# Designing a nanobody against a bacterial DNA methyltransferase

The target is a DNA methyltransferase from the Terrabacteria group, possibly a single domain of the protein. Its binding site is largely helical, with neighbouring loops contributing.

Target sequence: MDRALAARMLEVVQDIPPGRVATYGDVAARAGSASPRFAGWVLAHLSDETTPWHRVIRADGRLVAALREEQSRRLRTEGVPVDDGRVDLAHYRLRE

Starting nanobody: QVQLQESGGGLVQPGGSLRLSCAASGRSISDEDMSWFRQAPGKEREFVATAFYDDDNRFYADSVQGRFTVSRDNAKNTVYLQMNSLKPEDTAVYYCAIVLLHSGSNYFAYWGQGTQVTVSS

Co-folded model of the target and the binder:
Amino acid sequence: MDRALAARMLEVVQDIPPGRVATYGDVAARAGSASPRFAGWVLAHLSDETTPWHRVIRADGRLVAALREEQSRRLRTEGVPVDDGRVDLAHYRLRE
Amino acid sequence: QVQLQESGGGLVQPGGSLRLSCAASGRSISDEDMSWFRQAPGKEREFVATAFYDDDNRFYADSVQGRFTVSRDNAKNTVYLQMNSLKPEDTAVYYCAIVLLHSGSNYFAYWGQGTQVTVSS
Repeated sequence: MDRALAARMLEVVQDIPPGRVATYGDVAARAGSASPRFAGWVLAHLSDETTPWHRVIRADGRLVAALREEQSRRLRTEGVPVDDGRVDLAHYRLRE
Repeated sequence: QVQLQESGGGLVQPGGSLRLSCAASGRSISDEDMSWFRQAPGKEREFVATAFYDDDNRFYADSVQGRFTVSRDNAKNTVYLQMNSLKPEDTAVYYCAIVLLHSGSNYFAYWGQGTQVTVSS
């Protein structure tokens, strides 16, 4: 397991400000990886209570279906609209 | 609604080998990353290995790297853990899992019931 890469991905996620979102590909790219799958794995296995996992979404703007209600609640609290399980990436995606 | 059933555990001598199977039902695993965890008595459940569904990348815990191999057979809806060069510290209940997200104190995953592996002379 690449522990250094996992730590960088968690740092990228921690740095997403409230009111913004990133895709799994964004998290990977900012951590120096071409693997959105590993970013998903890192969030699934290595998150803790402080990790803002709700700010990470799919490249098509859709939320994770199994967690859609909870993720929507957290995003809406931060001023990010969620409409039919989708976030408007053009407006809310974290820029480089 | 997926159900996961592990099998293949048992008693084995140090240095021996064992192959665990995890048969899934209720859903195809062809779109699921499949993971193995283990839990020794008095310890927390710990990650062992993951087989990704859409490439040939595999992740292993450091303690098993080079000794264990995770593989999948989507036609049989089954994932395997080949365990070689077994050590007494590998003694644990081994669980198959589909992990979707860890969210604070909530761990959203589907778990099997586990299979016991005992490495003893």

Numbering runs sequentially along each chain, without an antibody scheme. Residues belong to the nanobody unless marked as the target's.

In the starting design, CDR2 and framework F47 gather around target R37, F38 and W41, while CDR3 reaches target A44, H45, W53 and L67. Each trial alters the baseline, the best design so far. All structures and binding changes here are computed predictions, unconfirmed by measurement.

## Trial 1

In CDR3, H102 forms a backbone hydrogen bond with target A44 and also bonds to the backbone of target S47, while S103 has no steady contact. What do H102T and S103Y do?

Result: Predicted binding is about the same, and the baseline stays. The variant cannot be placed on the target with confidence, so its contacts offer no explanation.

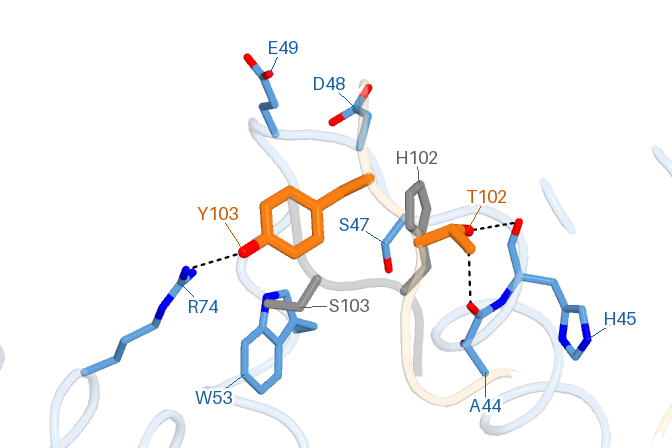
H102T and S103Y near target A44, H45 and S47, with old side chains gray, new ones orange and target residues blue. These views use one predicted model apiece and draw its polar contacts as dashes; a bond that most other predictions lack is treated as absent in the text.

## Trial 2

L100 in CDR3 only grazes target A44 and A66. How does L100D fare?

Result: The variant is predicted to bind more weakly and is dropped. Its pose is uncertain, but a charged carboxylate may be poorly suited to these nonpolar alanines.

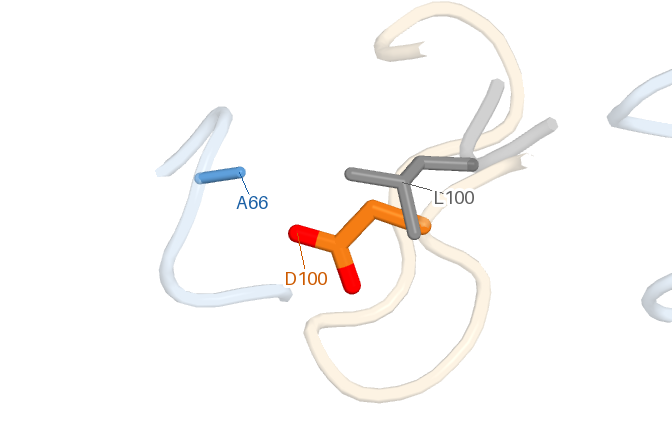
L100D beside target A66, overlaid on the baseline pose.

## Trial 3

F59 in CDR2 rests against target F38 and W41. What happens with F59V?

Result: Predicted binding is stronger, and F59V enters the baseline. Valine keeps the same aromatic partners, so the contacts alone do not explain the gain. A compact hydrophobic side chain may fit more comfortably between them.

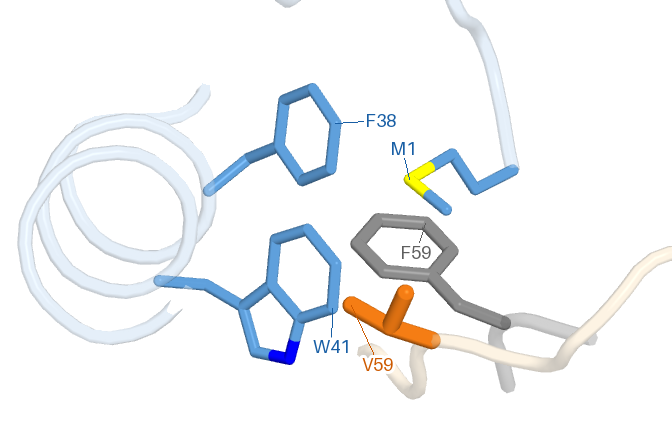
F59V with target M1, F38 and W41.

## Trial 4

F52 in CDR2 lies against target R37 and W41, and G104 in CDR3 brushes target S47 and D48. What follows from F52D with G104R?

Result: Predicted binding is far weaker, and neither is kept. No reliable pose emerges. Replacing a ring with a charge beside the target's tryptophan could be costly, but the substitutions cannot be judged separately.

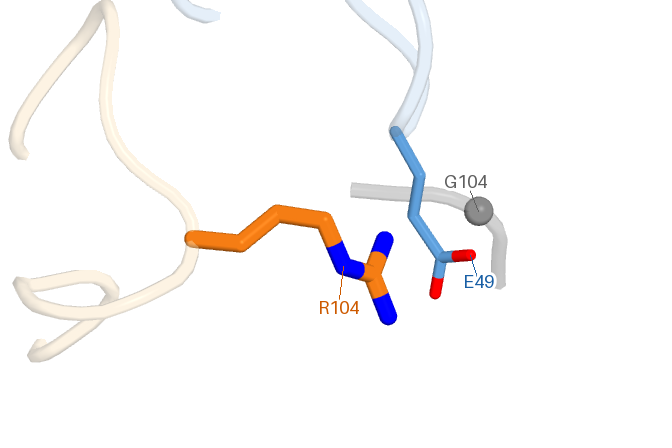
G104R near target E49, overlaid on the baseline pose.

## Trial 5

What does F52G do, removing the ring that meets target R37 and W41?

Result: This design is predicted to bind more weakly, so F52 stays. Glycine makes no steady contact, and framework F37 loses target H45. S35 gains a hydrogen bond to that histidine and N57 meets target R37, but these apparently cannot replace the nonpolar packing at position 52.

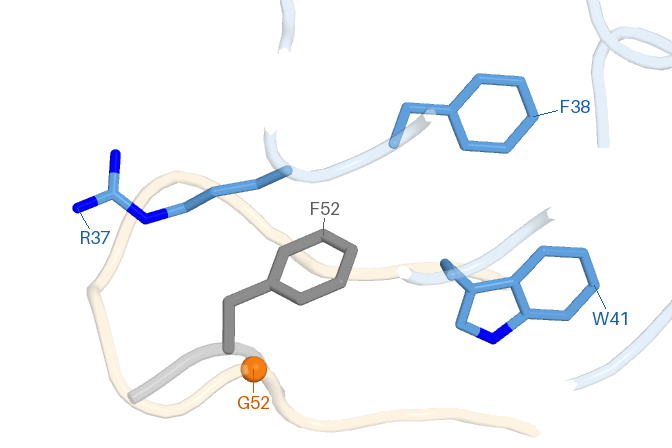
F52G with target R37, F38 and W41.

## Trial 6

In the current baseline, L100 in CDR3 sits against target A66. What is the effect of L100F?

Result: The variant is predicted to bind far more tightly and becomes the baseline. F100 reaches both target A66 and L67, and F108 now meets target A66 too. The broader ring probably covers this hydrophobic patch more fully than leucine does.

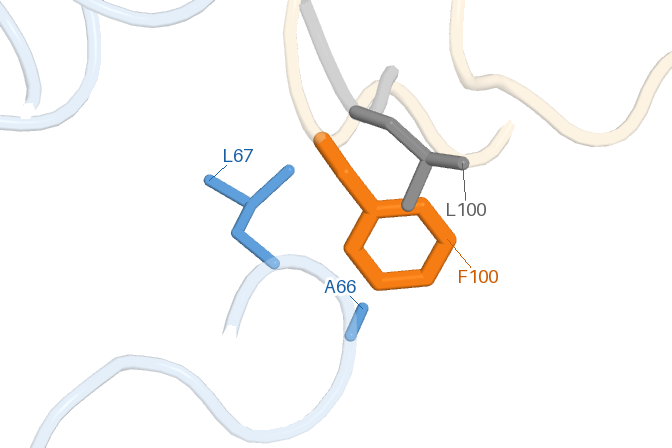
L100F with target A66 and L67.

## Trial 7

F52 contacts target R37 and W41, V59 contacts target F38 and W41, and F100 covers target A66 and L67. How do F52M, V59F and F100L fare together?

Result: Predicted binding is far weaker, and the baseline holds. M52 and F59 keep their positions' partners, but L100 only skims target A44 and A66. F37 loses target H45, while S35 hydrogen-bonds to it and D33 forms a salt bridge with target R37. Undoing two earlier gains could account for the loss, leaving methionine's effect unknown.

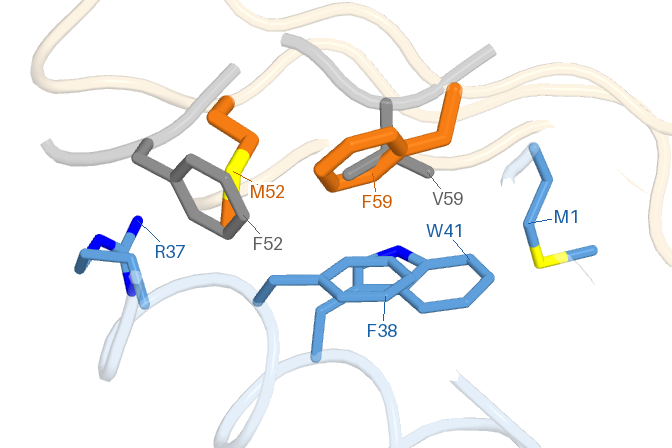
V59F and F52M with target M1, R37, F38 and W41.

## Trial 8

In CDR2, F52 packs against target R37 and W41, and D54 forms a salt bridge with that arginine. What comes of F52R with D54Q?

Result: The design is predicted to bind far more weakly and is set aside. Its placement is uncertain. Adding a positive charge and removing a negative one beside target R37 may create repulsion, on top of losing the ring.

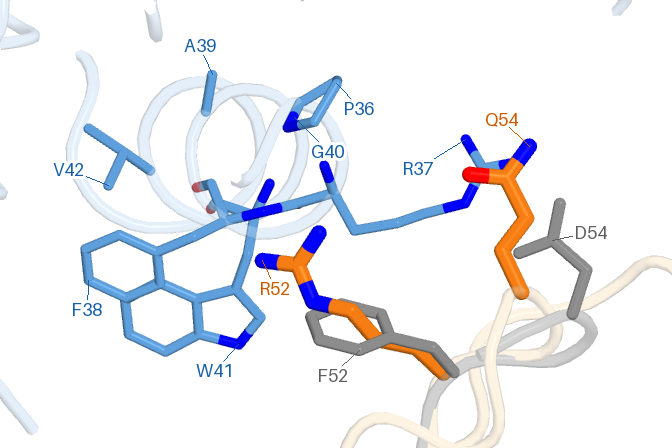
F52R and D54Q near target R37, F38 and W41, overlaid on the baseline pose.

## Trial 9

L101 in CDR3 nestles against target W53 and L67. How does L101V compare?

Result: Predicted binding is far weaker, so leucine remains. Valine still touches both residues, though F108 loses target A66. The shorter, beta-branched side chain may fill the space less well and shift the loop.

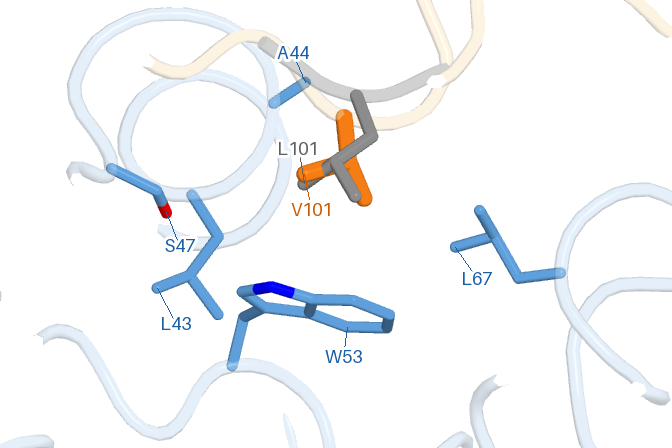
L101V with target L43, A44, W53 and L67.

## Trial 10

Y53 in CDR2 makes only glancing contact with target R37, and H102 in CDR3 shares a backbone hydrogen bond with target A44. What do Y53R and H102K do?

Result: The variant is predicted to bind more tightly, and both substitutions are carried forward. R53 has no steady contact here. K102 keeps the backbone bond, which needs no particular side chain, and adds packing against target H45. That packing may help, but neither substitution is tested alone.

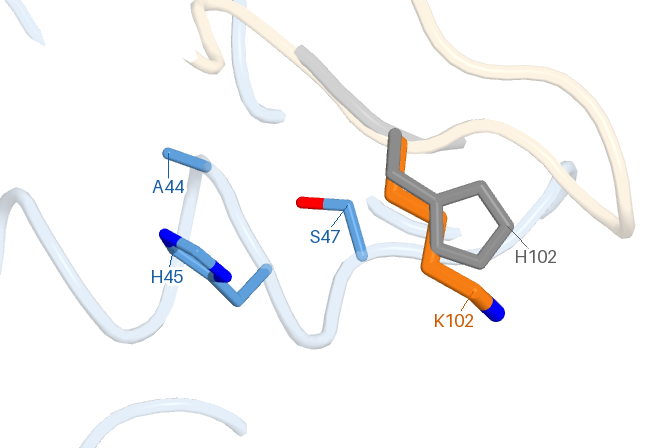
H102K with target A44, H45 and S47.

## Trial 11

M34 in CDR1 has no steady contact with the target. What is the effect of M34I?

Result: Predicted binding is essentially unchanged, and M34 is retained. Isoleucine also stays off the target, and D55 loses its contact with target R37. A conservative exchange away from the interface plausibly matters little.

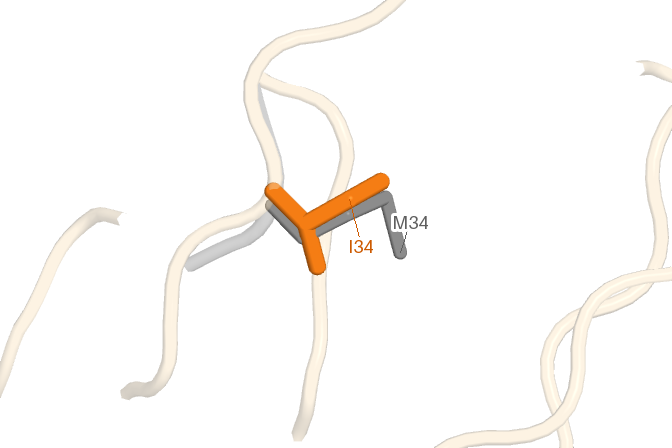
M34I, with no target residue close enough to draw.

## Trial 12

L101 in CDR3 still contacts target W53 and L67. What happens with L101W?

Result: The variant is predicted to bind far more weakly and is discarded. Tryptophan keeps both partners, but distant V59 loses target M1, suggesting that the bulk shifts the nanobody. Since valine also does poorly, this spot seems to favor leucine's particular size and shape.

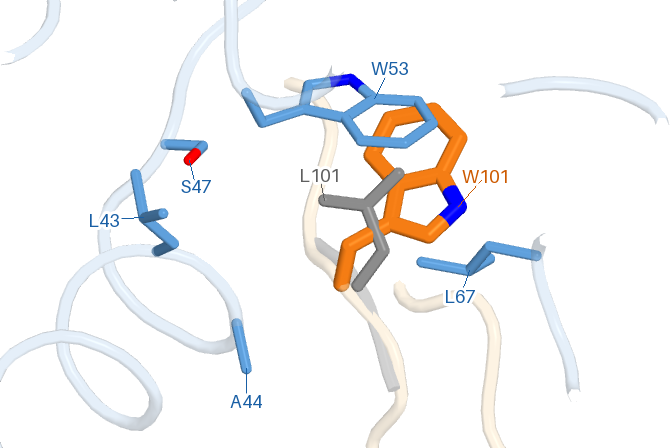
L101W with target L43, A44, W53 and L67.

## Trial 13

S28 in CDR1 has no steady contact, F52 in CDR2 meets target R37 and W41, and F108 in CDR3 meets target A66 and L67. How do S28T, F52L and F108V fare?

Result: Predicted binding is stronger, and all three join the baseline. T28 remains off the target, L52 keeps both partners, and V108 retains only target L67. D54 loses its salt bridge to target R37, and D55 its packing there. The contacts do not explain the gain, and no single substitution can be credited, but position 52 apparently need not be aromatic.

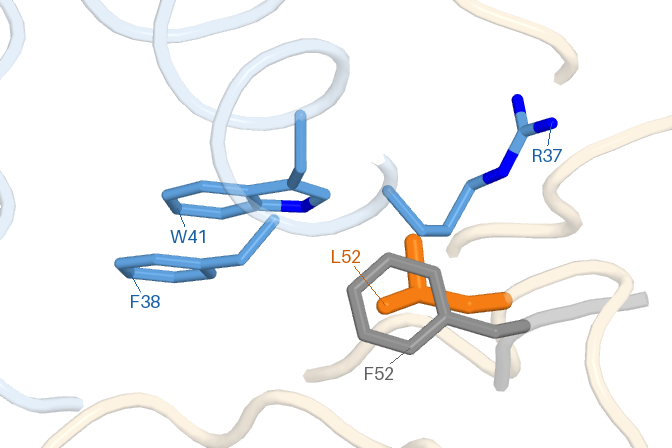
F52L with target R37, F38 and W41.

## Trial 14

G104 in CDR3 lies at the fringe of target S47, D48 and E49. What does G104K do?

Result: Predicted binding stays about level, so glycine is kept. Lysine packs against target E49, and D54 regains its salt bridge with target R37. Contacts at an exposed edge may gain too little to offset restraining a flexible side chain.

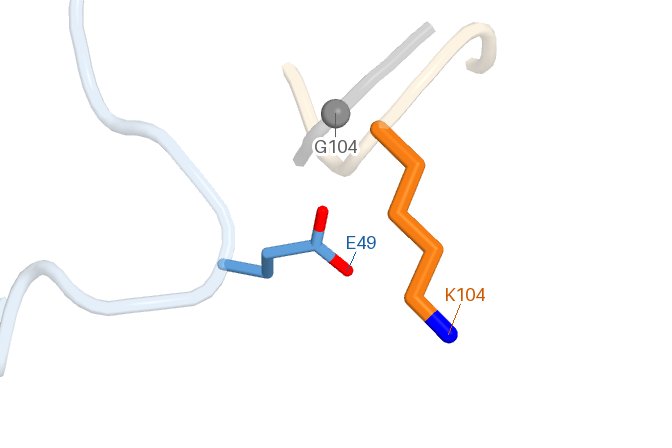
G104K beside target E49.

## Trial 15

R53 in CDR2 now lies against target R37 despite their like charges. In CDR3, V99 contacts target H45, and F100 covers target A66 and L67. What follows from R53K, V99T and F100Y?

Result: Predicted binding is far weaker, and the baseline stands. The model finds no dependable pose. T99 and Y100 each bring a hydroxyl into nonpolar packing, which may be costly without a hydrogen-bond partner, though K53 could also contribute.

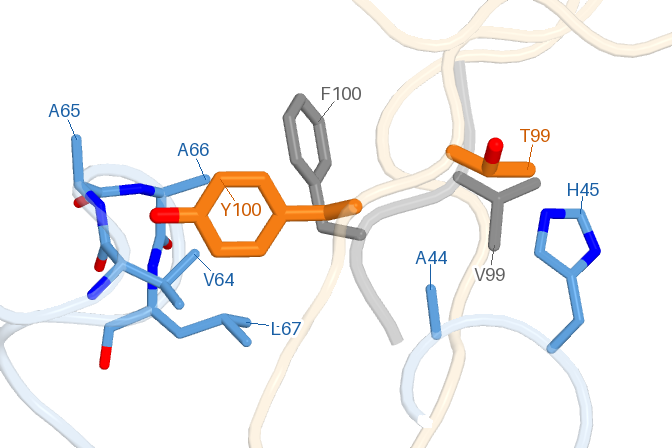
F100Y and V99T near target H45, A66 and L67, overlaid on the baseline pose.

## Trial 16

S35 in CDR1 lightly touches target H45, and D54 in CDR2 rests against target R37. What comes of S35Y with D54E?

Result: The design is predicted to bind far more weakly, and neither substitution is adopted. Its pose is unresolved. Tyrosine may crowd target H45, or the longer glutamate may sit poorly against target R37; the trial cannot tell these apart.

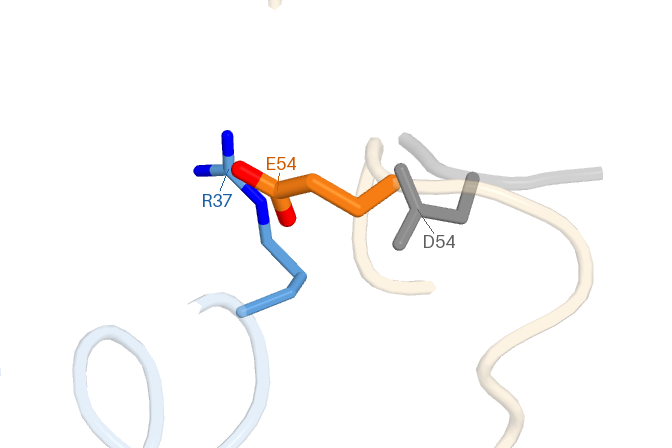
D54E near target R37, overlaid on the baseline pose.

## What the target wants

The best design overall comes from trial 13 and carries S28T, F52L, Y53R, F59V, L100F, H102K and F108V. It is predicted to bind far more tightly than the start, with a confidently modelled interface.

Final nanobody: QVQLQESGGGLVQPGGSLRLSCAASGRTISDEDMSWFRQAPGKEREFVATALRDDDNRVYADSVQGRFTVSRDNAKNTVYLQMNSLKPEDTAVYYCAIVFLKSGSNYVAYWGQGTQVTVSS

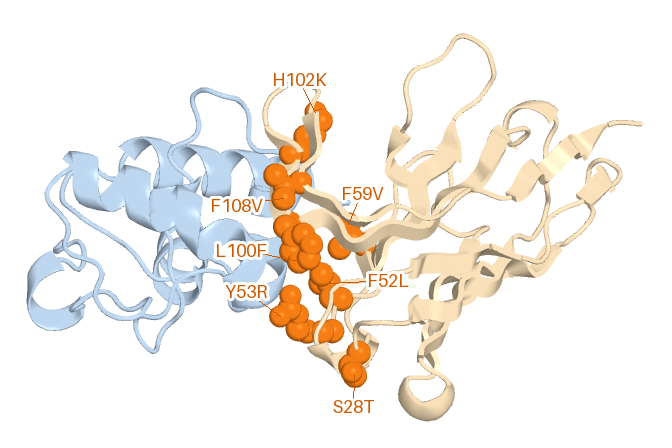
The final complex, with the target pale blue, the nanobody pale orange and side chains that differ from the start as orange spheres.

The predictions favor well-fitted hydrophobic side chains on two patches. Around target W53, A66 and L67, they favor phenylalanine at 100, the largest gain from a lone substitution, and leucine at 101, with V108 alongside. Around target R37, F38 and W41, they favor a compact valine at 59 and leucine or phenylalanine at 52, supported by F47 and a hydrogen bond from T50 to target W41.

Between the patches, F37, F47, V99 and K102 surround target H45, and K102 holds the backbone bond to target A44. At the edge, Y60 and D62 hydrogen-bond to the backbone of target M1, and D62 pairs with target R3. These framework contacts are never varied, so their worth is untested.

The predictions disfavor aspartate at 100, glycine at 52, and valine or tryptophan at 101. Charge at 52, hydroxyls at 99 and 100, bulk at 35 and replacing D54 are also suspect, though seen only in combinations. Extra contacts or salt bridges alone do not reliably strengthen predicted binding; fit on the hydrophobic patches appears to matter more.